# Mutating a nanobody against a bacterial UBP-type domain

The target is a bacterial protein containing a UBP-type domain, and the sequence shown may be just one domain of it. The site combines loops and a short helix near its N-terminus with strands from its C-terminal portion.

Target sequence: MAQECAHLDQIRITDTDKHVCEDCVKTGSSWVHLRLCLSCGHVGCCDSSPNRHASKHFITSGHPLVRSIEAGESWVWCYVDRVVAGELAE

Starting nanobody, the first baseline: QVQLQESGGGLVQAGGSLRLSCAASGRTSSIYTMGWFRKAPGKEREFVAAIRLNYNFIYYADSVKGRFAFSRDNAKNTVYLQMNSLKPEDTAVYYCVASRHDSIRRVIRDLPDYWGQGTQVTVSS

Modelled complex:
């Protein structure tokens, strides 16, 4: 039986004007792709990046959902359930 | 005091497409979630997809993920379900639903507050 992600209701913010990993810029580090925390608006680098700041933000904050902010992507990832939890319309 | 009117159902061959529409009227400022359920003969009602209106966040049932696309027209209080790659198993009456709660989990697990009358989708082999 499929079960929906338990965290589908933990969304407070869905978009950002930021185009950098907030933590990487503090150290001059690079990133591959960016993720937006849907609880608080933190922008961190993806798990293919050297520093994986989006995952680290999940670990410290407990905020379960991120979206991709890469062009053409709308998917939402849940770190707790380790699934694509949904998507954001336009 | 919310009325939901579905349209767009019909008969289609397997592999085909249909687009369902649902227009909401009445006290629409009180609804926070809209979505779709379906009921096939001999089966329980099944959640299909829903959107949290304030966040444009969409969740799909696993059985339709990748084949169905949920969208909305903000100006018209209307949501759409684009159904592609249809299978005979998708044959059902499709119901538009709406909820006063901003929670997809409540839509899935509880009865939504408002239901349309349903529109028949029949997918022939």
């Amino acid at each position: 039986m499929a079960q929906e992600c338990a965290h589908l209701d933990q969304i407070r913010i869905t978009d950002t004007d930021k185009h950098v990993c907030e933590d990487c810029v503090k150290t001059g580090s690079s990133w591959v792709h960016l993720r937006l925390c849907l609880s608080c608006g933190h922008v961190g680098c993806c798990d293919s990046s050297p520093n994986r700041h989006a995952s680290k933000h999940f670990i410290t904050s407990g905020h379960p959902l991120v979206r991709s902010i890469e062009a053409g992507e709308s998917w939402v990832w849940c770190y707790v359930d380790r699934v694509v939890a949904g998507e954001l319309a336009e | 005091q919310v009325q939901l009117q579905e349209s767009g159902g019909g008969l289609v061959q397997a592999g085909g497409s249909l687009r369902l529409s649902c227009a909401a009227s009445g006290r629409t400022s009180s609804i926070y979630t809209m979505g779709w359920f379906r009921k096939a003969p001999g089966k329980e009602r099944e959640f299909v997809a829903a959107i949290r209106l304030n966040y444009n966040f969409i969740y799909y049932a696993d059985s339709v993920k990748g084949r169905f696309a949920f969208s909305r027209d903000n100006a018209k209080n209307t949501v759409y379900l684009q159904m592609n790659s249809l299978k005979p198993e998708d044959t059902a009456v499709y119901y538009c639903v709406a909820s006063r709660h901003d929670s997809i989990r409540r839509v899935i697990r509880d009865l939504p507050d408002y239901w349309g009358q349903g529109t028949q989708v029949t997918v022939s082999s």

Numbering is sequential along each chain rather than by an antibody scheme, and all mutations are in the nanobody. Every structure and outcome here is computed, with no experimental confirmation.

## Round 1

Q: Asn56 in CDR2 hydrogen-bonds backbone to backbone with target Ala89, and Arg105 in CDR3 forms a salt bridge with target Glu4. What follows from Asn56 to Tyr with Arg105 to Ser?

A: The pair is strongly disfavored by the calculation and dropped. No reliable complex emerges, so either added bulk at 56 or a shorter side chain at 105 could be responsible.

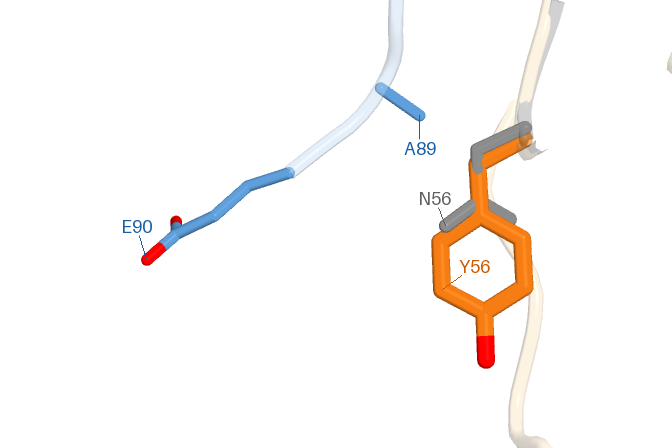
Asn56 to Tyr near Ala89 and Glu90, with the old side chain gray, the new one orange and target residues blue. The close-ups each come from a single predicted structure, whose polar contacts are dashed; a bond that most other predictions lack is treated as absent in the text.

## Round 2

Q: Tyr59 in CDR2 rests against target Glu4 and Leu8. How does Tyr59 to Phe fare alongside Asn56 to Pro, next to target Ala89?

A: This is a much poorer predicted binder, with no dependable placement. Proline lacks a backbone NH and phenylalanine lacks tyrosine's hydroxyl; either loss might matter.

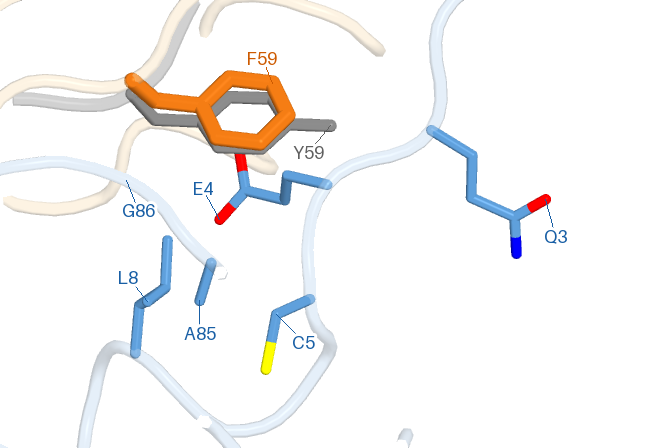
Tyr59 to Phe near target Glu4 and Leu8.

## Round 3

Q: Tyr59 and CDR3's Ile108 and Arg109 all contact target Glu4, the arginine through a salt bridge. What about Tyr59 to Val, Ile108 to Phe and Arg109 to Lys?

A: The set is predicted to be highly deleterious and is discarded. Its pose is uncertain, perhaps because so much changes around one glutamate.

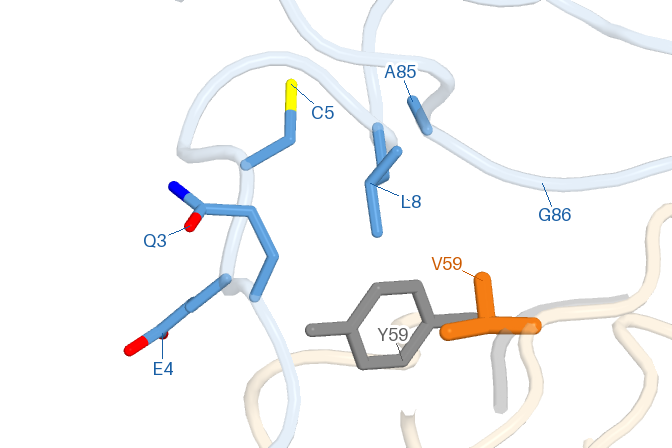
Tyr59 to Val near target Glu4 and Leu8.

## Round 4

Q: Ile58 in CDR2 pairs backbones with target Glu87 and lies against Glu87 and Ala89. What does Ile58 to Thr do?

A: It is predicted to be neutral and is not kept. Backbone pairing survives and threonine adds a hydrogen bond to target Glu87's backbone, but framework Tyr60 loses contact with that residue. The changes may cancel.

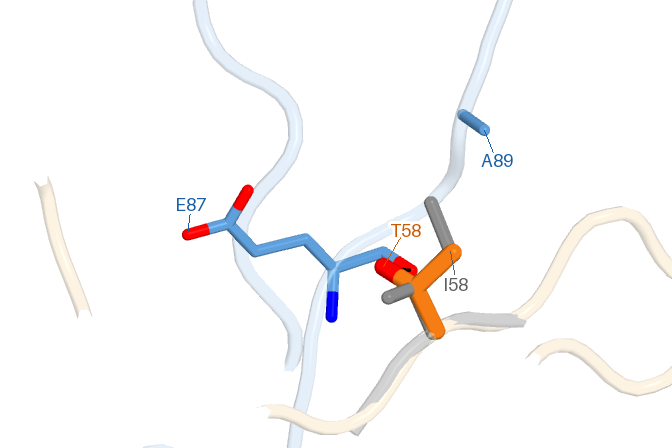
Ile58 to Thr beside target Glu87 and Ala89.

## Round 5

Q: Arg52 in CDR2 hydrogen-bonds to the backbone of target Leu8 and Asp9. How does Arg52 to Lys compare?

A: The calculation favors it, and it becomes the baseline. Lysine forms a salt bridge with target Asp9, while Tyr59 gains a hydrogen bond to target Glu4's backbone. The slimmer side chain may let CDR2 settle better.

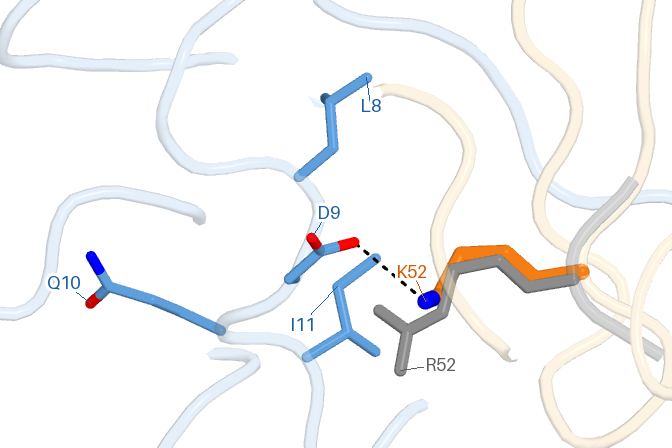
Arg52 to Lys near target Leu8, Asp9 and Ile11.

## Round 6

Q: Asn56 meets target Ala89, and Arg105 touches target Glu4 and Ala6. What results from Asn56 to Arg with Arg105 to His?

A: The pair is predicted to stabilize the complex, and both mutations join the baseline. Arg56 keeps the backbone pairing and reaches target Asp15 for a salt bridge, despite the like charge of target Arg67 nearby. His105 hydrogen-bonds to target Glu4. The new bridge plausibly helps, but neither mutation is tested alone.

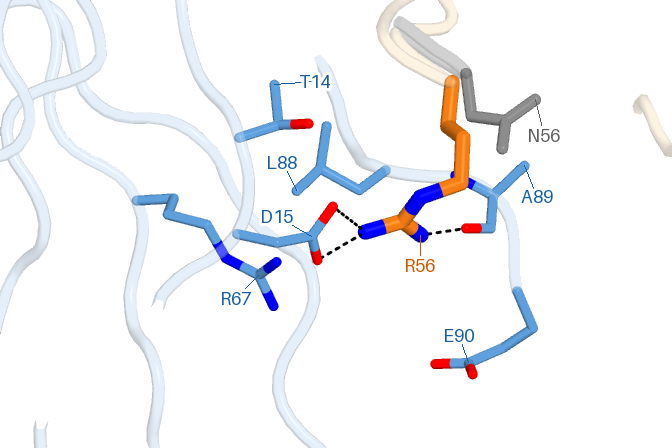
Asn56 to Arg among target Asp15, Arg67 and Ala89.

## Round 7

Q: In CDR3, Ser103 hydrogen-bonds to target Asp9, and Ile108 leans on target Ala2 and Glu4. What is the effect of Ser103 to Arg with Ile108 to His?

A: The variant is inferior by the score, so the baseline stands. Arg103 only grazes target Asp9, His108 has no lasting contact, and Tyr59 lets go of target Gln3 and Glu4. The hold on the N-terminal loop appears to loosen.

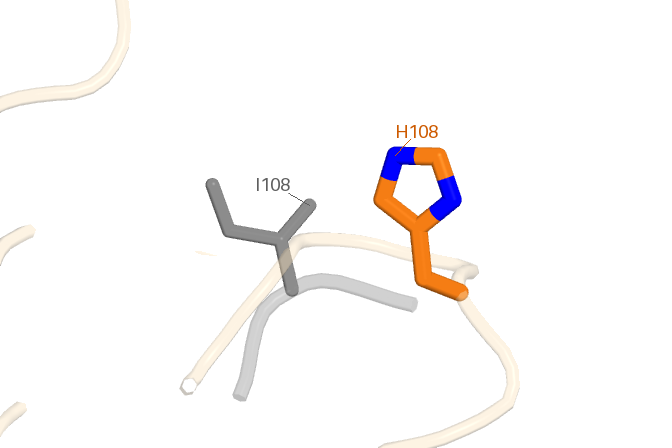
Ile108 to His, with the old binder laid onto the new pose and no target residue close enough to draw.

## Round 8

Q: Arg100 in CDR3 has no persistent target contact. Does Arg100 to Thr matter?

A: The score is essentially unchanged, and the mutation is set aside. Threonine also stays off the target, which probably explains the tolerance.

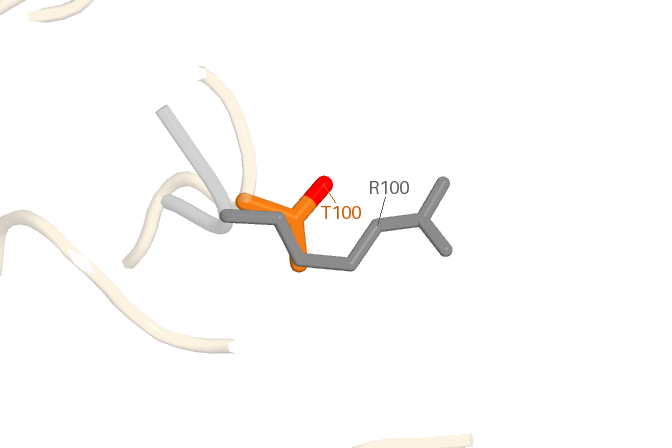
Arg100 to Thr, with no target residue close enough to draw.

## Round 9

Q: Lys52 now just brushes target Leu8 and Asp9, while CDR2's Tyr55 lies along target Ile11, Arg12 and Thr14. How do Lys52 to Leu, Tyr55 to Phe and the noncontacting Arg100 to Thr fare together?

A: They are predicted to be neutral, leaving the baseline in place. Leu52 makes no regular contact, and Phe55 preserves both the packing and a backbone hydrogen bond to target Thr14. The hydroxyl at 55 seems dispensable.

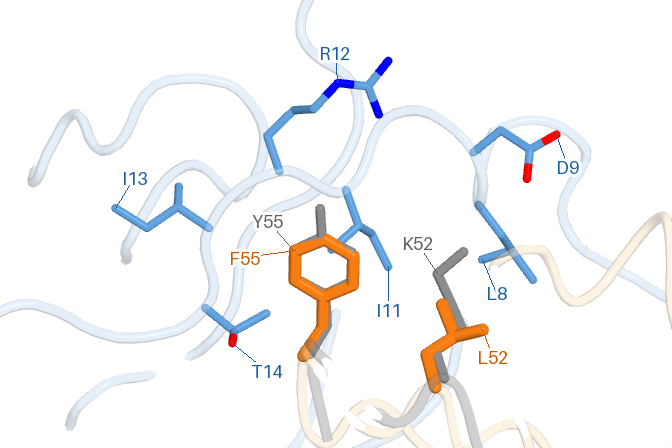
Tyr55 to Phe and Lys52 to Leu near target Asp9, Ile11, Arg12 and Thr14.

## Round 10

Q: Phe57 in CDR2 sits among target Leu8, Ile11, Val76, Ala85, Gly86 and Leu88. What happens with Phe57 to Ala?

A: It is predicted to destabilize the complex severely and is rejected. No convincing pose remains. A methyl group probably cannot fill the hydrophobic pocket that the ring occupies.

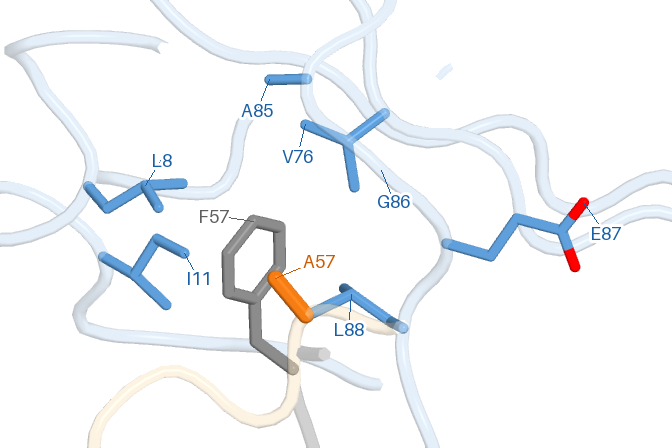
Phe57 to Ala among target Leu8, Ile11, Val76 and Leu88.

## Round 11

Q: Arg56 engages target Asp15 and Ala89, and Tyr59 hydrogen-bonds to the backbone of target Gln3 and Glu4. What comes of Arg56 to Asn with Tyr59 to Leu?

A: The calculation strongly disfavors the pair, which is dropped without a trustworthy pose. Earlier designs dock with Asn56, so suspicion falls on leucine, which has neither tyrosine's ring nor its hydroxyl.

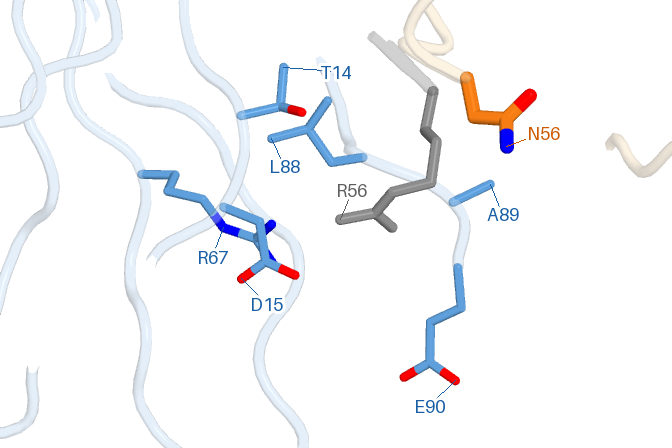
Arg56 to Asn near target Asp15, Arg67 and Ala89.

## Round 12

Q: His105 hydrogen-bonds to target Glu4, and Arg56 bridges to target Asp15. How does Arg56 to Asn perform with His105 to Tyr?

A: This is a poorer predicted binder and is not retained. Tyr105 spreads along the target from Glu4 to Asp9, hydrogen-bonding to its backbone, but Asn56 contacts only Ala89. The broader contact may not repay the lost salt bridge.

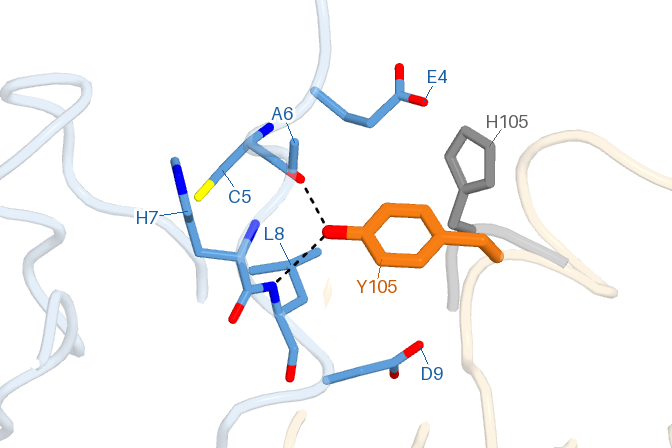
His105 to Tyr along target Glu4 through Asp9.

## Round 13

Q: Tyr55 covers target Ile11, Arg12 and Thr14, whereas Arg100 and Asp110 in CDR3 have no steady partners on the target. What about Tyr55 to Phe, Arg100 to Thr and Asp110 to Gly?

A: The combination is predicted to be beneficial and becomes the baseline. Phe55 keeps the same contacts, Thr100 and Gly110 stay clear, and Lys52 and His105 pick up target Ile11 and Leu8, respectively. The contacts do not clearly explain the gain. Glycine might relax CDR3, but it is never tested alone.

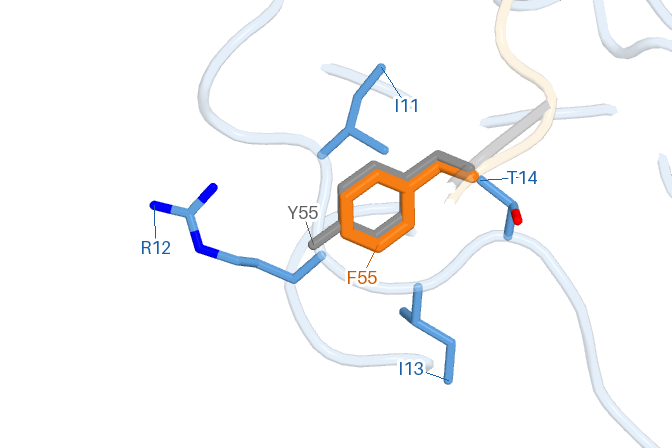
Tyr55 to Phe beside target Ile11, Arg12 and Thr14.

## Round 14

Q: Lys52 touches target Ile11, and Phe57 occupies the pocket around target Val76. What follows from Lys52 to Ile with Phe57 to Val?

A: The variant is far inferior by the score and is discarded. Ile52 makes only glancing contact, and Val57 reaches just target Ile11 and Leu88. As with alanine, an underfilled pocket is the likely cost.

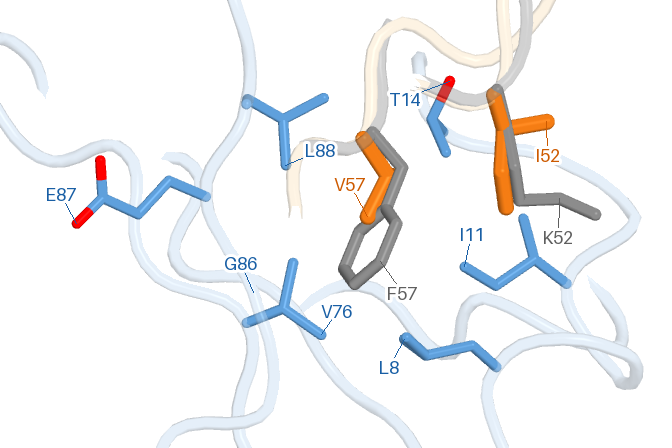
Phe57 to Val and Lys52 to Ile near target Leu8, Ile11, Val76 and Leu88.

## Round 15

Q: Starting from those same contacts, how does Lys52 to Pro fare with Phe57 to Leu?

A: The pair is predicted to be very deleterious, yields no credible pose and is dropped. Leucine may be a poor substitute for a flat ring, or proline may distort CDR2.

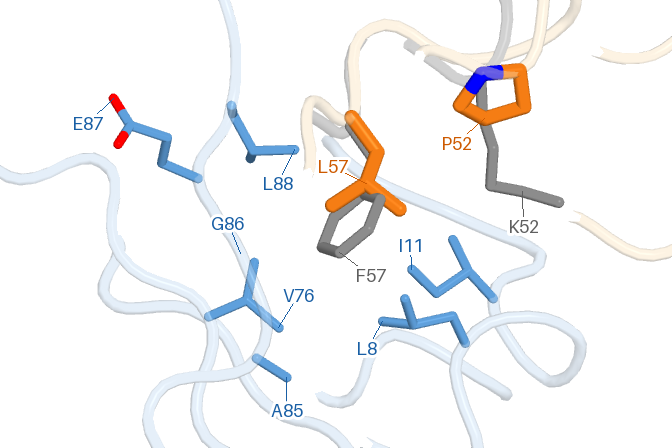
Phe57 to Leu and Lys52 to Pro near target Leu8, Ile11 and Val76.

## Round 16

Q: Phe55 rests on target Ile11, Arg12 and Thr14, and Ile108 on target Glu4. What is the result of Phe55 to Tyr with Ile108 to Thr?

A: It is a much poorer predicted binder, so the baseline holds. Thr108 gains a hydrogen bond to target Glu4, but Tyr55, Tyr59 and His105 lose theirs to target Thr14, Glu4 and Leu8, respectively. Earlier baselines tolerate Tyr55, which suggests, without proving, that Thr108 is the costlier mutation.

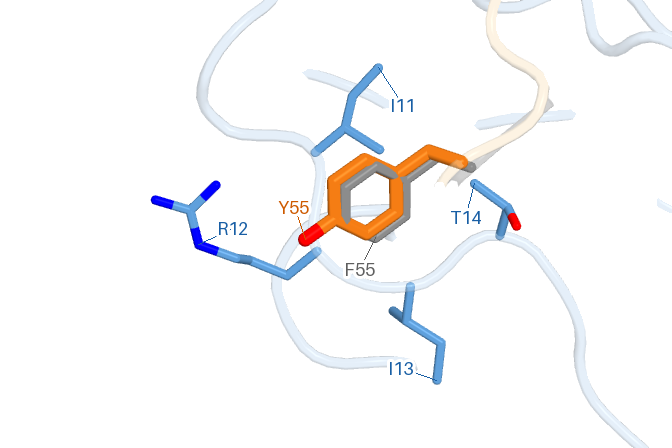
Phe55 to Tyr beside target Ile11, Arg12 and Thr14.

## Round 17

Q: Phe57 sits in its pocket, Ile108 touches target Glu4, and Arg109 bonds to target Ala2 and Glu4. What happens with Phe57 to Arg, Ile108 to Glu and Arg109 to Phe?

A: The set is predicted to destabilize the complex greatly and is rejected, with no reliable placement. Burying a charge, setting an acid beside target Glu4 and removing a salt bridge could each contribute.

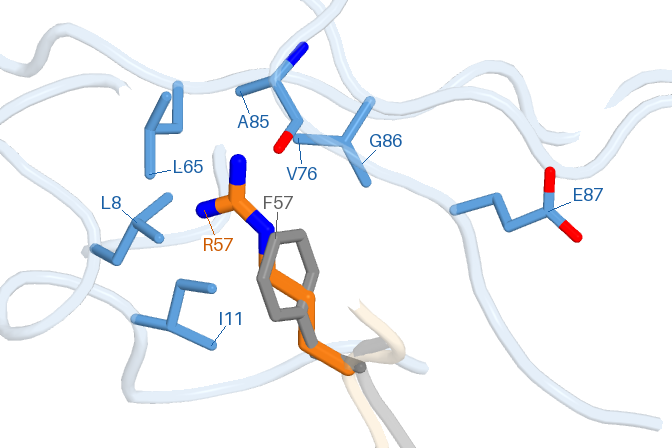
Phe57 to Arg, with the variant laid onto the earlier design's pose, near target Leu8, Ile11 and Val76.

## What this target wants

The best design comes from round 13 and carries Lys52, Phe55, Arg56, Thr100, His105 and Gly110. It is a far better predicted binder than the start, with a confidently modelled interface.

Final sequence: QVQLQESGGGLVQAGGSLRLSCAASGRTSSIYTMGWFRKAPGKEREFVAAIKLNFRFIYYADSVKGRFAFSRDNAKNTVYLQMNSLKPEDTAVYYCVASTHDSIHRVIRGLPDYWGQGTQVTVSS

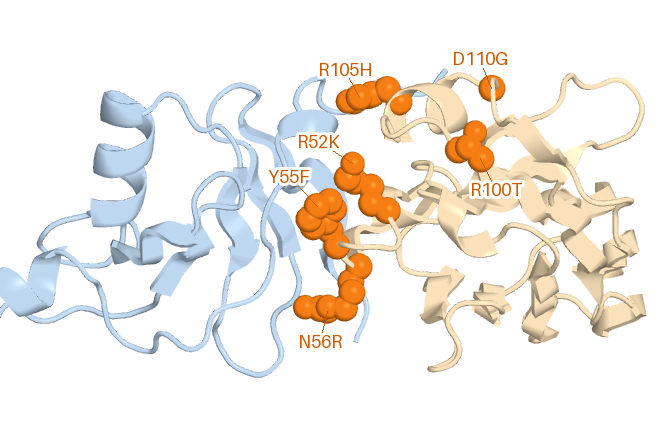
The whole final complex, with the target pale blue, the binder pale orange and side chains that differ from the start as orange spheres.

The predictions favor a CDR2 anchored by Phe57 in the target's hydrophobic pocket, with an aromatic ring at 55 along target Ile11, Arg12 and Thr14. Binder positions 56 and 58 pair backbones with target Ala89 and Glu87, and arginine at 56 also reaches target Asp15. Lysine is preferred to arginine at 52.

Around target Glu4, they favor retaining the binder's Tyr59, His105, Ile108 and Arg109, with Ser103 hydrogen-bonding to target Asp9. Binder positions 58 and 100 tolerate threonine.

Avoid shrinking or charging Phe57. Be wary of proline in CDR2 and of replacing Tyr59, Ile108 or Arg109, although that evidence comes only from combined mutations.